# Swapping side chains on a minibinder against a DUF4440 protein

An exposed methionine sat at the heart of the site, on a helix of the target, a bacterial DUF4440 domain-containing protein. Its flexible, greasy side chain lay among small hydrophobic neighbours, with loops and strands farther out. A 63-residue minibinder covered this surface with two helices.

Target sequence: MSNDEQAIRTLIDTWMSASRRGDTAVVLDLMTDDVVFMTPGRPPFGKVAFAAMSAQMQNVQMEGTAEIEELQVAGDWAFVRNHLNITIRPPGEAAPVHYAGYTLTILRKDASGRWRLSRDANLVAPKV

Starting binder: GLSPEDAKKLAALAYNFITAKFRYLNFVARNGPNGPPEEREKYERAFRKYEDEFFRFAEEVEQ

This is the structural model for those sequences.
Amino acid sequence: MSNDEQAIRTLIDTWMSASRRGDTAVVLDLMTDDVVFMTPGRPPFGKVAFAAMSAQMQNVQMEGTAEIEELQVAGDWAFVRNHLNITIRPPGEAAPVHYAGYTLTILRKDASGRWRLSRDANLVAPKV
Amino acid sequence: GLSPEDAKKLAALAYNFITAKFRYLNFVARNGPNGPPEEREKYERAFRKYEDEFFRFAEEVEQ
Repeated sequence: MSNDEQAIRTLIDTWMSASRRGDTAVVLDLMTDDVVFMTPGRPPFGKVAFAAMSAQMQNVQMEGTAEIEELQVAGDWAFVRNHLNITIRPPGEAAPVHYAGYTLTILRKDASGRWRLSRDANLVAPKV
Repeated sequence: GLSPEDAKKLAALAYNFITAKFRYLNFVARNGPNGPPEEREKYERAFRKYEDEFFRFAEEVEQ
């Protein structure tokens, strides 16, 4: 496994761990300033929108896994195809909500050699 | 950076959106796909309204 492949796998693990504990600052530092997120049915959104939504999820319990199904590195660019399984328990007595699906993530390596998430297409949907 | 006024508005819109989203998802989880359609539509309409308001303002301030 290359150093770049290991760094990307570590980035994804850090993202999942930080998300589980609600550490928005760590997650924001794992993305580029010009990041673009895409979800079905909505216009693309960036880092500011992500941060605002993340701030409102502090009382939400989240668990999940990200299984890397494909990882390709090409110079300062990489892409990852993940399969996610996420369980979210909103505050109160609400039942858990289960999500699953694929993401396609594009990553960039900056001049200092650090990888960050740059584009994310998210096909995760509620499980039926 | 965001002005203090824009940051406050964005946070309020995010609160409304996320609250409405989880109310809708909780309704769907408790009642399943065959729950009362009028009540489901009421929750879904609120969710979509606040979702639209949040993302429109977010796009405006991200430009």

All structures and binding effects described here were inferred by computation, not observed in experiments. Each step applied several swaps to the baseline, the best design up to that point, so no outcome could be assigned to a single swap. Every swap was in the binder.

## Step 1: tyrosine 15 to tryptophan, lysine 21 to arginine, leucine 25 to phenylalanine, phenylalanine 54 to leucine

The variant badly underperformed the starting design in silico and could not be placed reliably. On binder helix 2, Phe54 had covered the target's Ala49, Ala52 and central methionine, Met53, a patch leucine may have filled less well. On helix 1, Tyr15 had leaned on target Gln56, while Lys21 and Leu25 only grazed the target's strands.

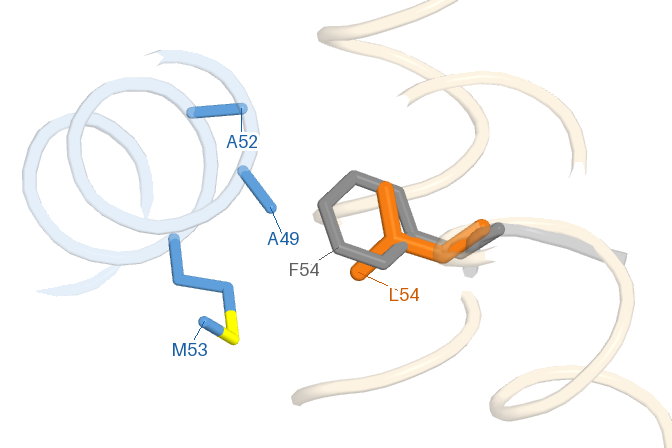
Phenylalanine 54 to leucine beside target Ala49, Ala52 and Met53, with the old side chain gray, the new one orange and target residues blue. Throughout, dashed lines are the polar contacts of just the one model drawn; the discussion ignores those that don't recur across predictions.

## Step 2: phenylalanine 17 to serine, phenylalanine 22 to proline, alanine 58 to lysine

This was a far poorer predicted binder, with no trustworthy pose. Two helix 1 rings were removed: Phe17 from target Met53, and Phe22 from target Met57, Val60, Ile88 and Pro90. Proline could also have kinked the helix, and lysine brought a charge close to target Ala49.

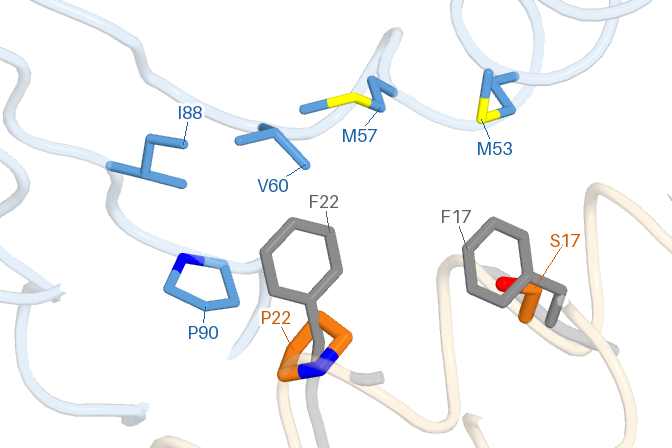
Phenylalanine 22 to proline and phenylalanine 17 to serine, overlaid on the baseline pose near target Met53, Met57, Val60, Ile88 and Pro90.

## Step 3: leucine 2 to isoleucine, leucine 10 to lysine, alanine 14 to leucine

These swaps underperformed by a wide margin in silico, leaving the binding mode uncertain. The binder's Leu10 had rested on target Val48 and Ala52, an unpromising place for a charge. Ala14 also met target Ala52, perhaps too closely to admit leucine. Leu2, in the binder's opening loop, had been marginal.

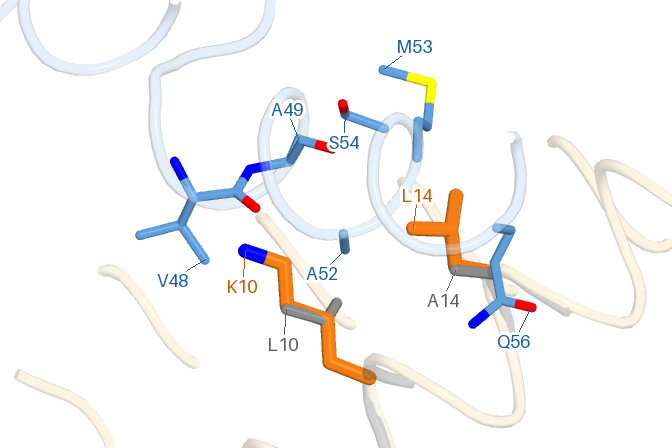
Leucine 10 to lysine and alanine 14 to leucine, overlaid on the baseline pose near target Val48, Ala52 and Met53.

## Step 4: lysine 21 to histidine, glutamate 51 to valine, glutamate 62 to methionine

Predicted binding was much poorer, and no dependable complex emerged. On binder helix 2, Glu51 had formed a salt bridge with target Arg42, and Glu62 had hydrogen-bonded to the backbone of target Gly46, Val48 and Ala49, where the target helix began. Hydrophobic replacements could reproduce neither interaction.

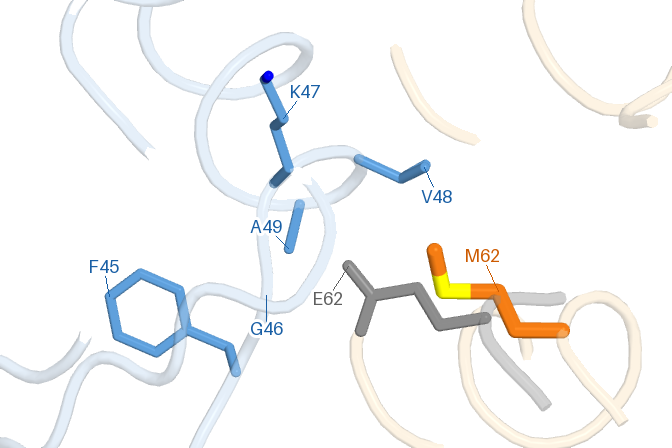
Glutamate 62 to methionine, overlaid on the baseline pose near target Gly46, Val48 and Ala49.

## Step 5: tyrosine 15 to leucine, phenylalanine 22 to valine, asparagine 26 to phenylalanine

The result underperformed in silico. The binder's Leu15 still touched target Gln56, Phe26 traded target Ala94 for Pro90, and Ile18 picked up target Met57. Val22, however, lost its hold on the hydrophobic cluster around target Val60 and Ile88, probably because it was too short.

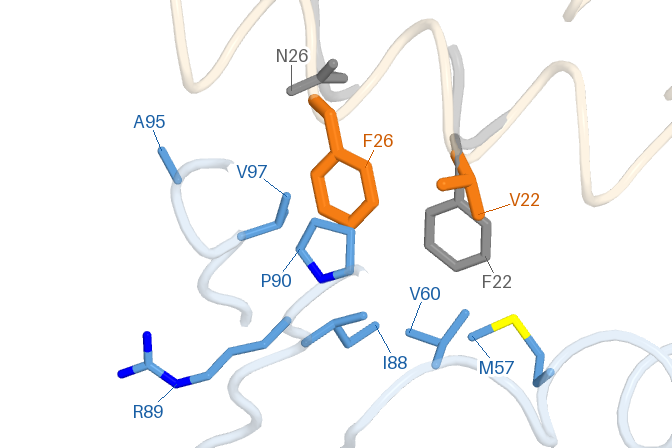
Phenylalanine 22 to valine and asparagine 26 to phenylalanine near target Met57, Val60, Ile88 and Pro90.

## Step 6: lysine 21 to aspartate, phenylalanine 22 to isoleucine, glutamate 51 to arginine, glutamate 62 to arginine

A far poorer predicted binder resulted, without a credible pose. The binder's Arg51 would have faced the like charge of target Arg42, and Arg62 could not accept backbone hydrogen bonds as glutamate had. Ile22 also offered less reach than the ring it replaced.

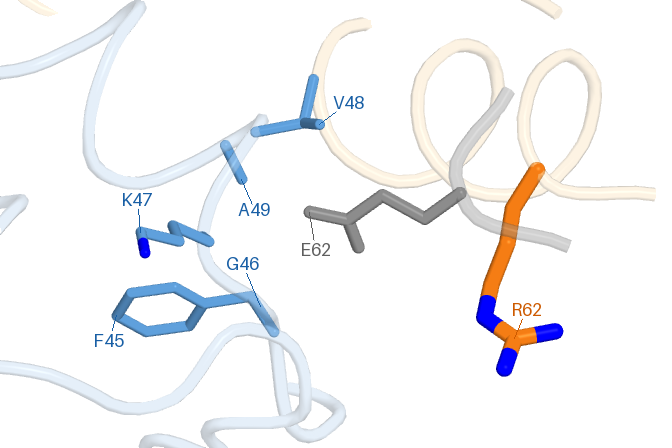
Glutamate 62 to arginine, overlaid on the baseline pose near target Gly46, Lys47, Val48 and Ala49.

## Step 7: leucine 10 to valine, alanine 11 to serine, isoleucine 18 to valine, glutamate 62 to glutamine

This variant outperformed the starting design in silico and became the baseline, carrying all four swaps forward. The binder's Gln62 hydrogen-bonded to the backbone of target Lys47 and Val48, suggesting that a neutral amide could do the carboxylate's job. Nearby, the binder's Glu59 engaged target Phe45 and the Gly46 backbone, and Phe55 added target Ala49.

Helix 1 gave up some packing. Val10 kept only target Ala52 and Val18 only target Gln56, while Ser11 stayed peripheral. The gain may therefore have come from helix 2 seating better.

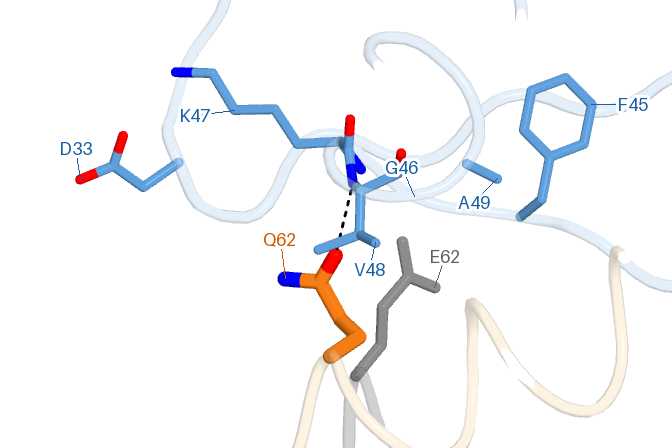
Glutamate 62 to glutamine near target Gly46, Lys47, Val48 and Ala49.

## Step 8: phenylalanine 17 to leucine, phenylalanine 22 to leucine, asparagine 26 to tyrosine, alanine 58 to valine

The new baseline far outperformed this variant in silico. The binder's Leu17 retained target Met53, but Leu22 held only target Val60, releasing Ile88 and Pro90. Tyr26 forfeited asparagine's hydrogen bond to the target Ala95 backbone.

The binder's Val58 met target Val48 instead of Ala49, and Val10 and Glu59 disengaged, although Val18 gained target Met53 and Met57. Such scattered changes suggested that the whole binder had shifted.

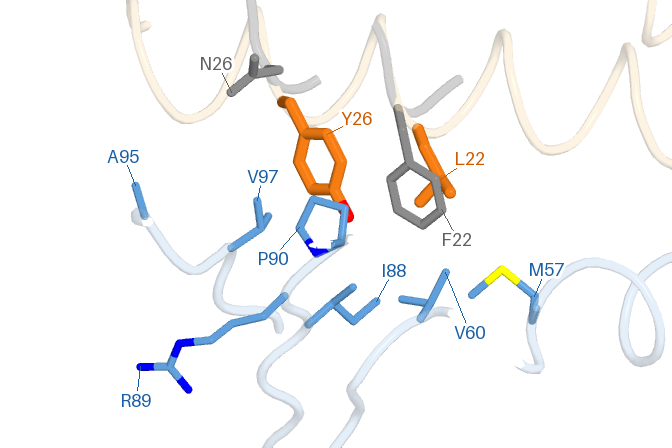
Phenylalanine 22 to leucine and asparagine 26 to tyrosine near target Val60, Ile88, Pro90 and Ala95.

## Step 9: valine 18 to phenylalanine, leucine 25 to lysine, glutamate 51 to aspartate, glutamate 59 to phenylalanine

This combination was a much poorer predicted binder and had no reliable placement. A ring at binder position 18 may have crowded target Gln56. The binder's Asp51 kept the charge but had less reach toward target Arg42, and Phe59 lacked a side chain able to hydrogen-bond to target Gly46.

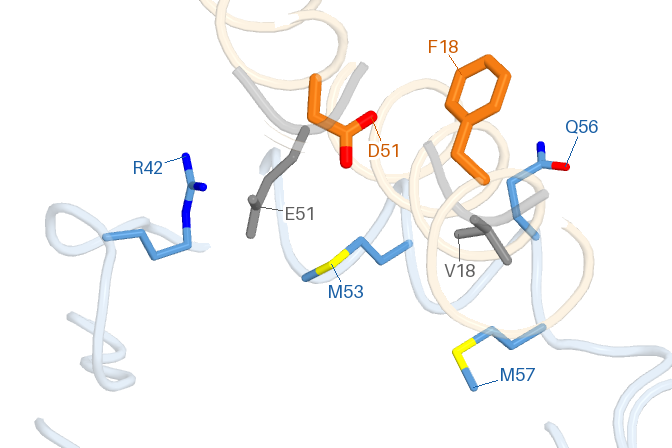
Valine 18 to phenylalanine and glutamate 51 to aspartate, overlaid on the baseline pose near target Arg42, Met53 and Gln56.

## Step 10: tyrosine 15 to histidine, leucine 25 to phenylalanine, phenylalanine 55 to isoleucine

In silico, the variant underperformed heavily, and its pose was unresolved. The binder's Phe55 had spanned target Arg42, Phe45, Ala49 and Met53, a breadth that isoleucine was unlikely to match. The helix 1 swaps, beside target Gln56 and Tyr99, may also have contributed.

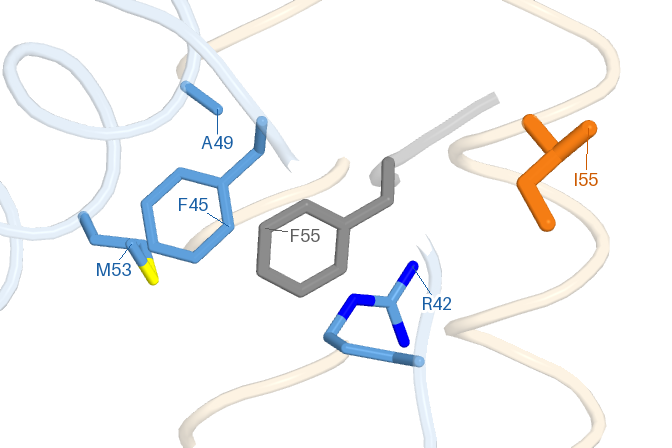
Phenylalanine 55 to isoleucine, overlaid on the baseline pose near target Arg42, Phe45, Ala49 and Met53.

## Step 11: leucine 2 to alanine, lysine 21 to arginine, phenylalanine 22 to valine

These swaps gave a far poorer predicted binder that could not be positioned with confidence. As in step 5, the binder's Val22 probably fell short of target Val60, Ile88 and Pro90. Ala2 also trimmed a leucine that had by now settled against target Val48.

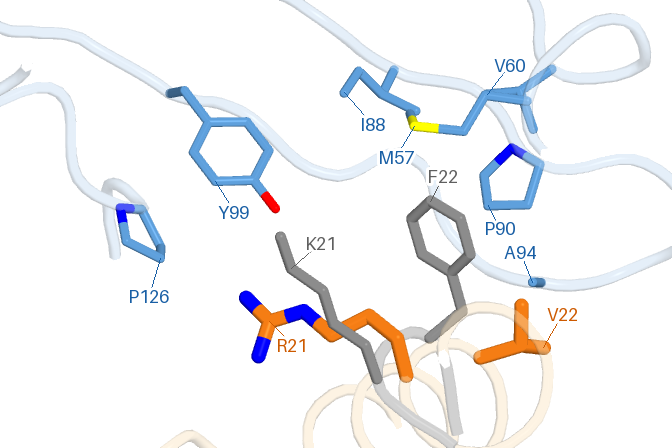
Phenylalanine 22 to valine and lysine 21 to arginine, overlaid on the baseline pose near target Val60, Ile88, Pro90 and Tyr99.

## Step 12: leucine 25 to histidine, asparagine 26 to serine, arginine 30 to glutamate

The variant was a better predicted binder, and all three helix 1 swaps entered the baseline. Where leucine had only brushed the target's strands, His25 packed against target Val97, Tyr99 and Pro126 and hydrogen-bonded to Tyr99. A ring that was both flat and polar seemed suited to this edge.

The binder's Ser26 let go of target Ala94 but preserved the bond to the Ala95 backbone. Glu30 touched that same alanine, whereas Arg30 had made no lasting contact, and Val18 regained target Met53.

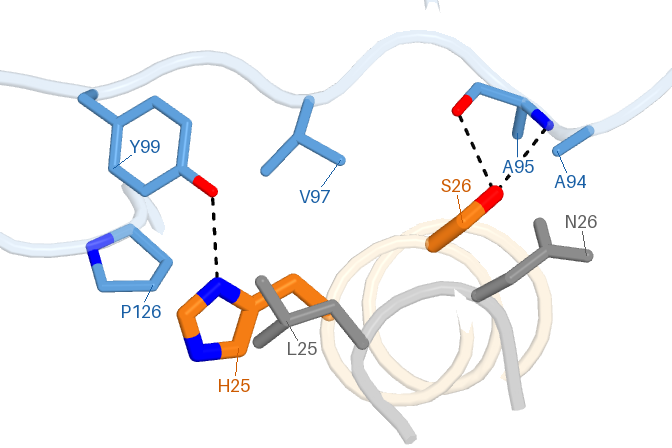
Asparagine 26 to serine and leucine 25 to histidine near target Ala95, Val97, Tyr99 and Pro126.

## Step 13: serine 11 to isoleucine, glutamate 51 to aspartate, phenylalanine 54 to leucine, glutamate 59 to aspartate

The design underperformed severely in silico, with no convincing complex. Shortening the binder's Glu51 and Phe54 plausibly weakened the salt bridge to target Arg42 and the cover over target Met53. Ser11 and Glu59 were only marginally engaged in this baseline, so their contacts explained little.

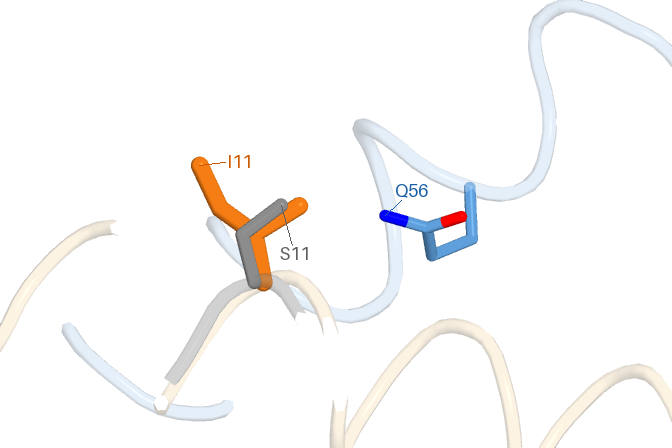
Serine 11 to isoleucine, overlaid on the baseline pose near target Gln56.

## Step 14: serine 11 to aspartate, alanine 58 to tyrosine, glutamate 59 to arginine

Here too the predicted binding was far poorer and the pose uncertain. The binder's Ala58 had sat directly against target Ala49, probably leaving no room for tyrosine. Arg59 reversed a charge beside the target's Pro44 and Phe45, and Asp11 added one near target Gln56.

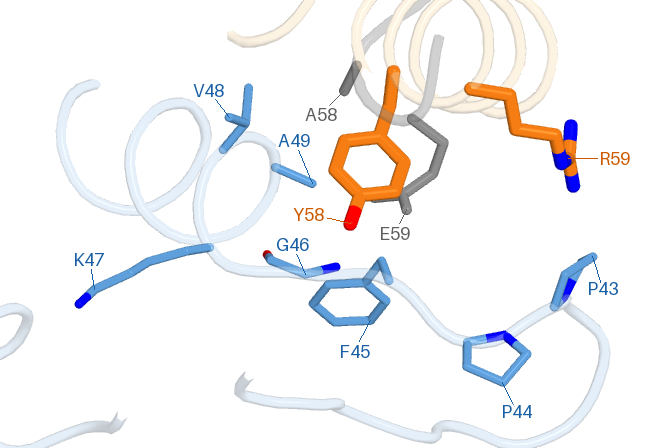
Alanine 58 to tyrosine and glutamate 59 to arginine, overlaid on the baseline pose near target Pro44, Phe45 and Ala49.

## Step 15: serine 11 to glutamine, serine 26 to methionine, alanine 29 to phenylalanine, glutamate 30 to phenylalanine

This was a poorer predicted binder. Helix 1 did make new contacts: Gln11 with target Ala52 and, through hydrogen bonding, Gln56; Met26 with target Ala94 and Val97; and Phe29 with target His98. But the bond to the target Ala95 backbone vanished, Phe30 found no stable partner, and His25 lost target Val97. The added bulk may have displaced a better-fitting arrangement.

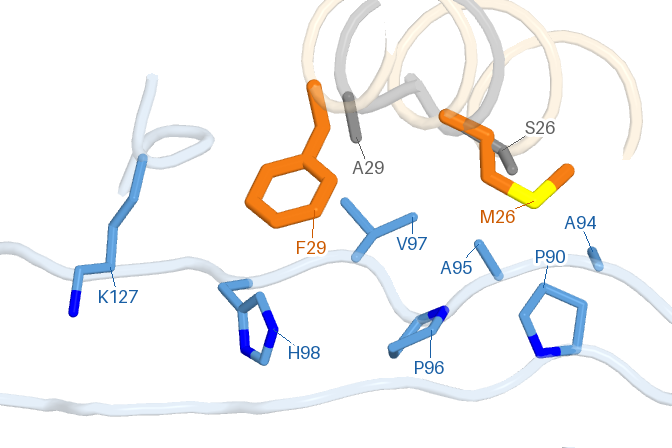
Serine 26 to methionine and alanine 29 to phenylalanine near target Ala94, Ala95, Val97 and His98.

## Step 16: tyrosine 15 to lysine, phenylalanine 22 to leucine, tyrosine 43 to leucine

The variant outperformed the baseline in silico, and all three swaps were kept. The binder's Lys15 still lay against target Gln56. Leu22 held target Val60 and Ile88 but gave up Met57 and Pro90, and position 43, on helix 2, stayed clear of the target. These contacts did not explain the gain. Leu22 had also appeared in step 8, so its value may have depended on the accompanying swaps.

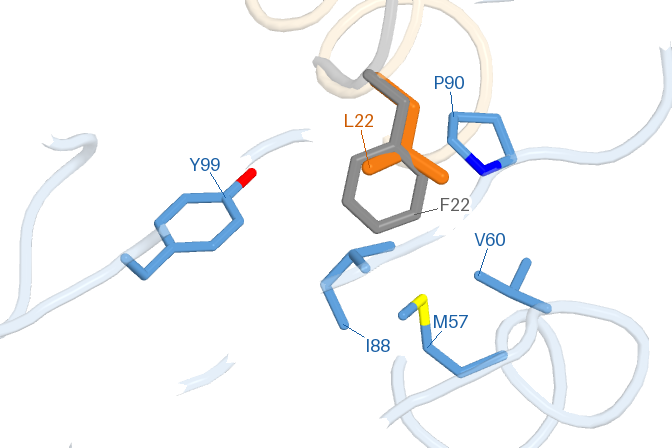
Phenylalanine 22 to leucine near target Met57, Val60, Ile88 and Pro90.

## The final design

The best design combined steps 7, 12 and 16. It was a far better predicted binder than the start, with a confidently modelled interface.

Final binder: GLSPEDAKKVSALAKNFVTAKLRYHSFVAENGPNGPPEEREKLERAFRKYEDEFFRFAEEVQQ

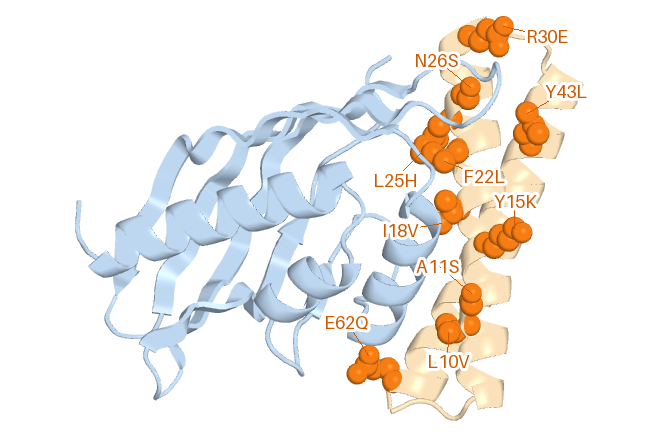
The final complex, with the target pale blue, the binder pale orange and side chains that differ from the start as orange spheres.

## What the predictions favored

The predictions favored a hydrophobic cover over the target helix around Met53, built from the binder's Phe17, Val18, Phe54 and Phe55, with small alanines at 14 and 58 facing target Ala52 and Ala49. Binder position 22 suited phenylalanine or, in the right company, leucine, both long enough to reach target Val60 and Ile88. Position 15 accepted tyrosine or lysine against target Gln56.

Polar anchors ringed that core. The binder's Glu51 paired with target Arg42, Glu59 and Gln62 bound the backbone from target Gly46 to Val48, His25 hydrogen-bonded to target Tyr99, and Ser26 held the target Ala95 backbone.

Although every swap was tested alongside others, the predictions argued against shrinking the binder's Phe17, Phe54 or Phe55, enlarging Ala14 or Ala58, or putting valine, isoleucine or proline at 22. They also disfavored shortening or reversing the charge of Glu51, and replacing the hydrogen-bonding side chains at 26, 59 and 62 with bulky hydrophobic ones.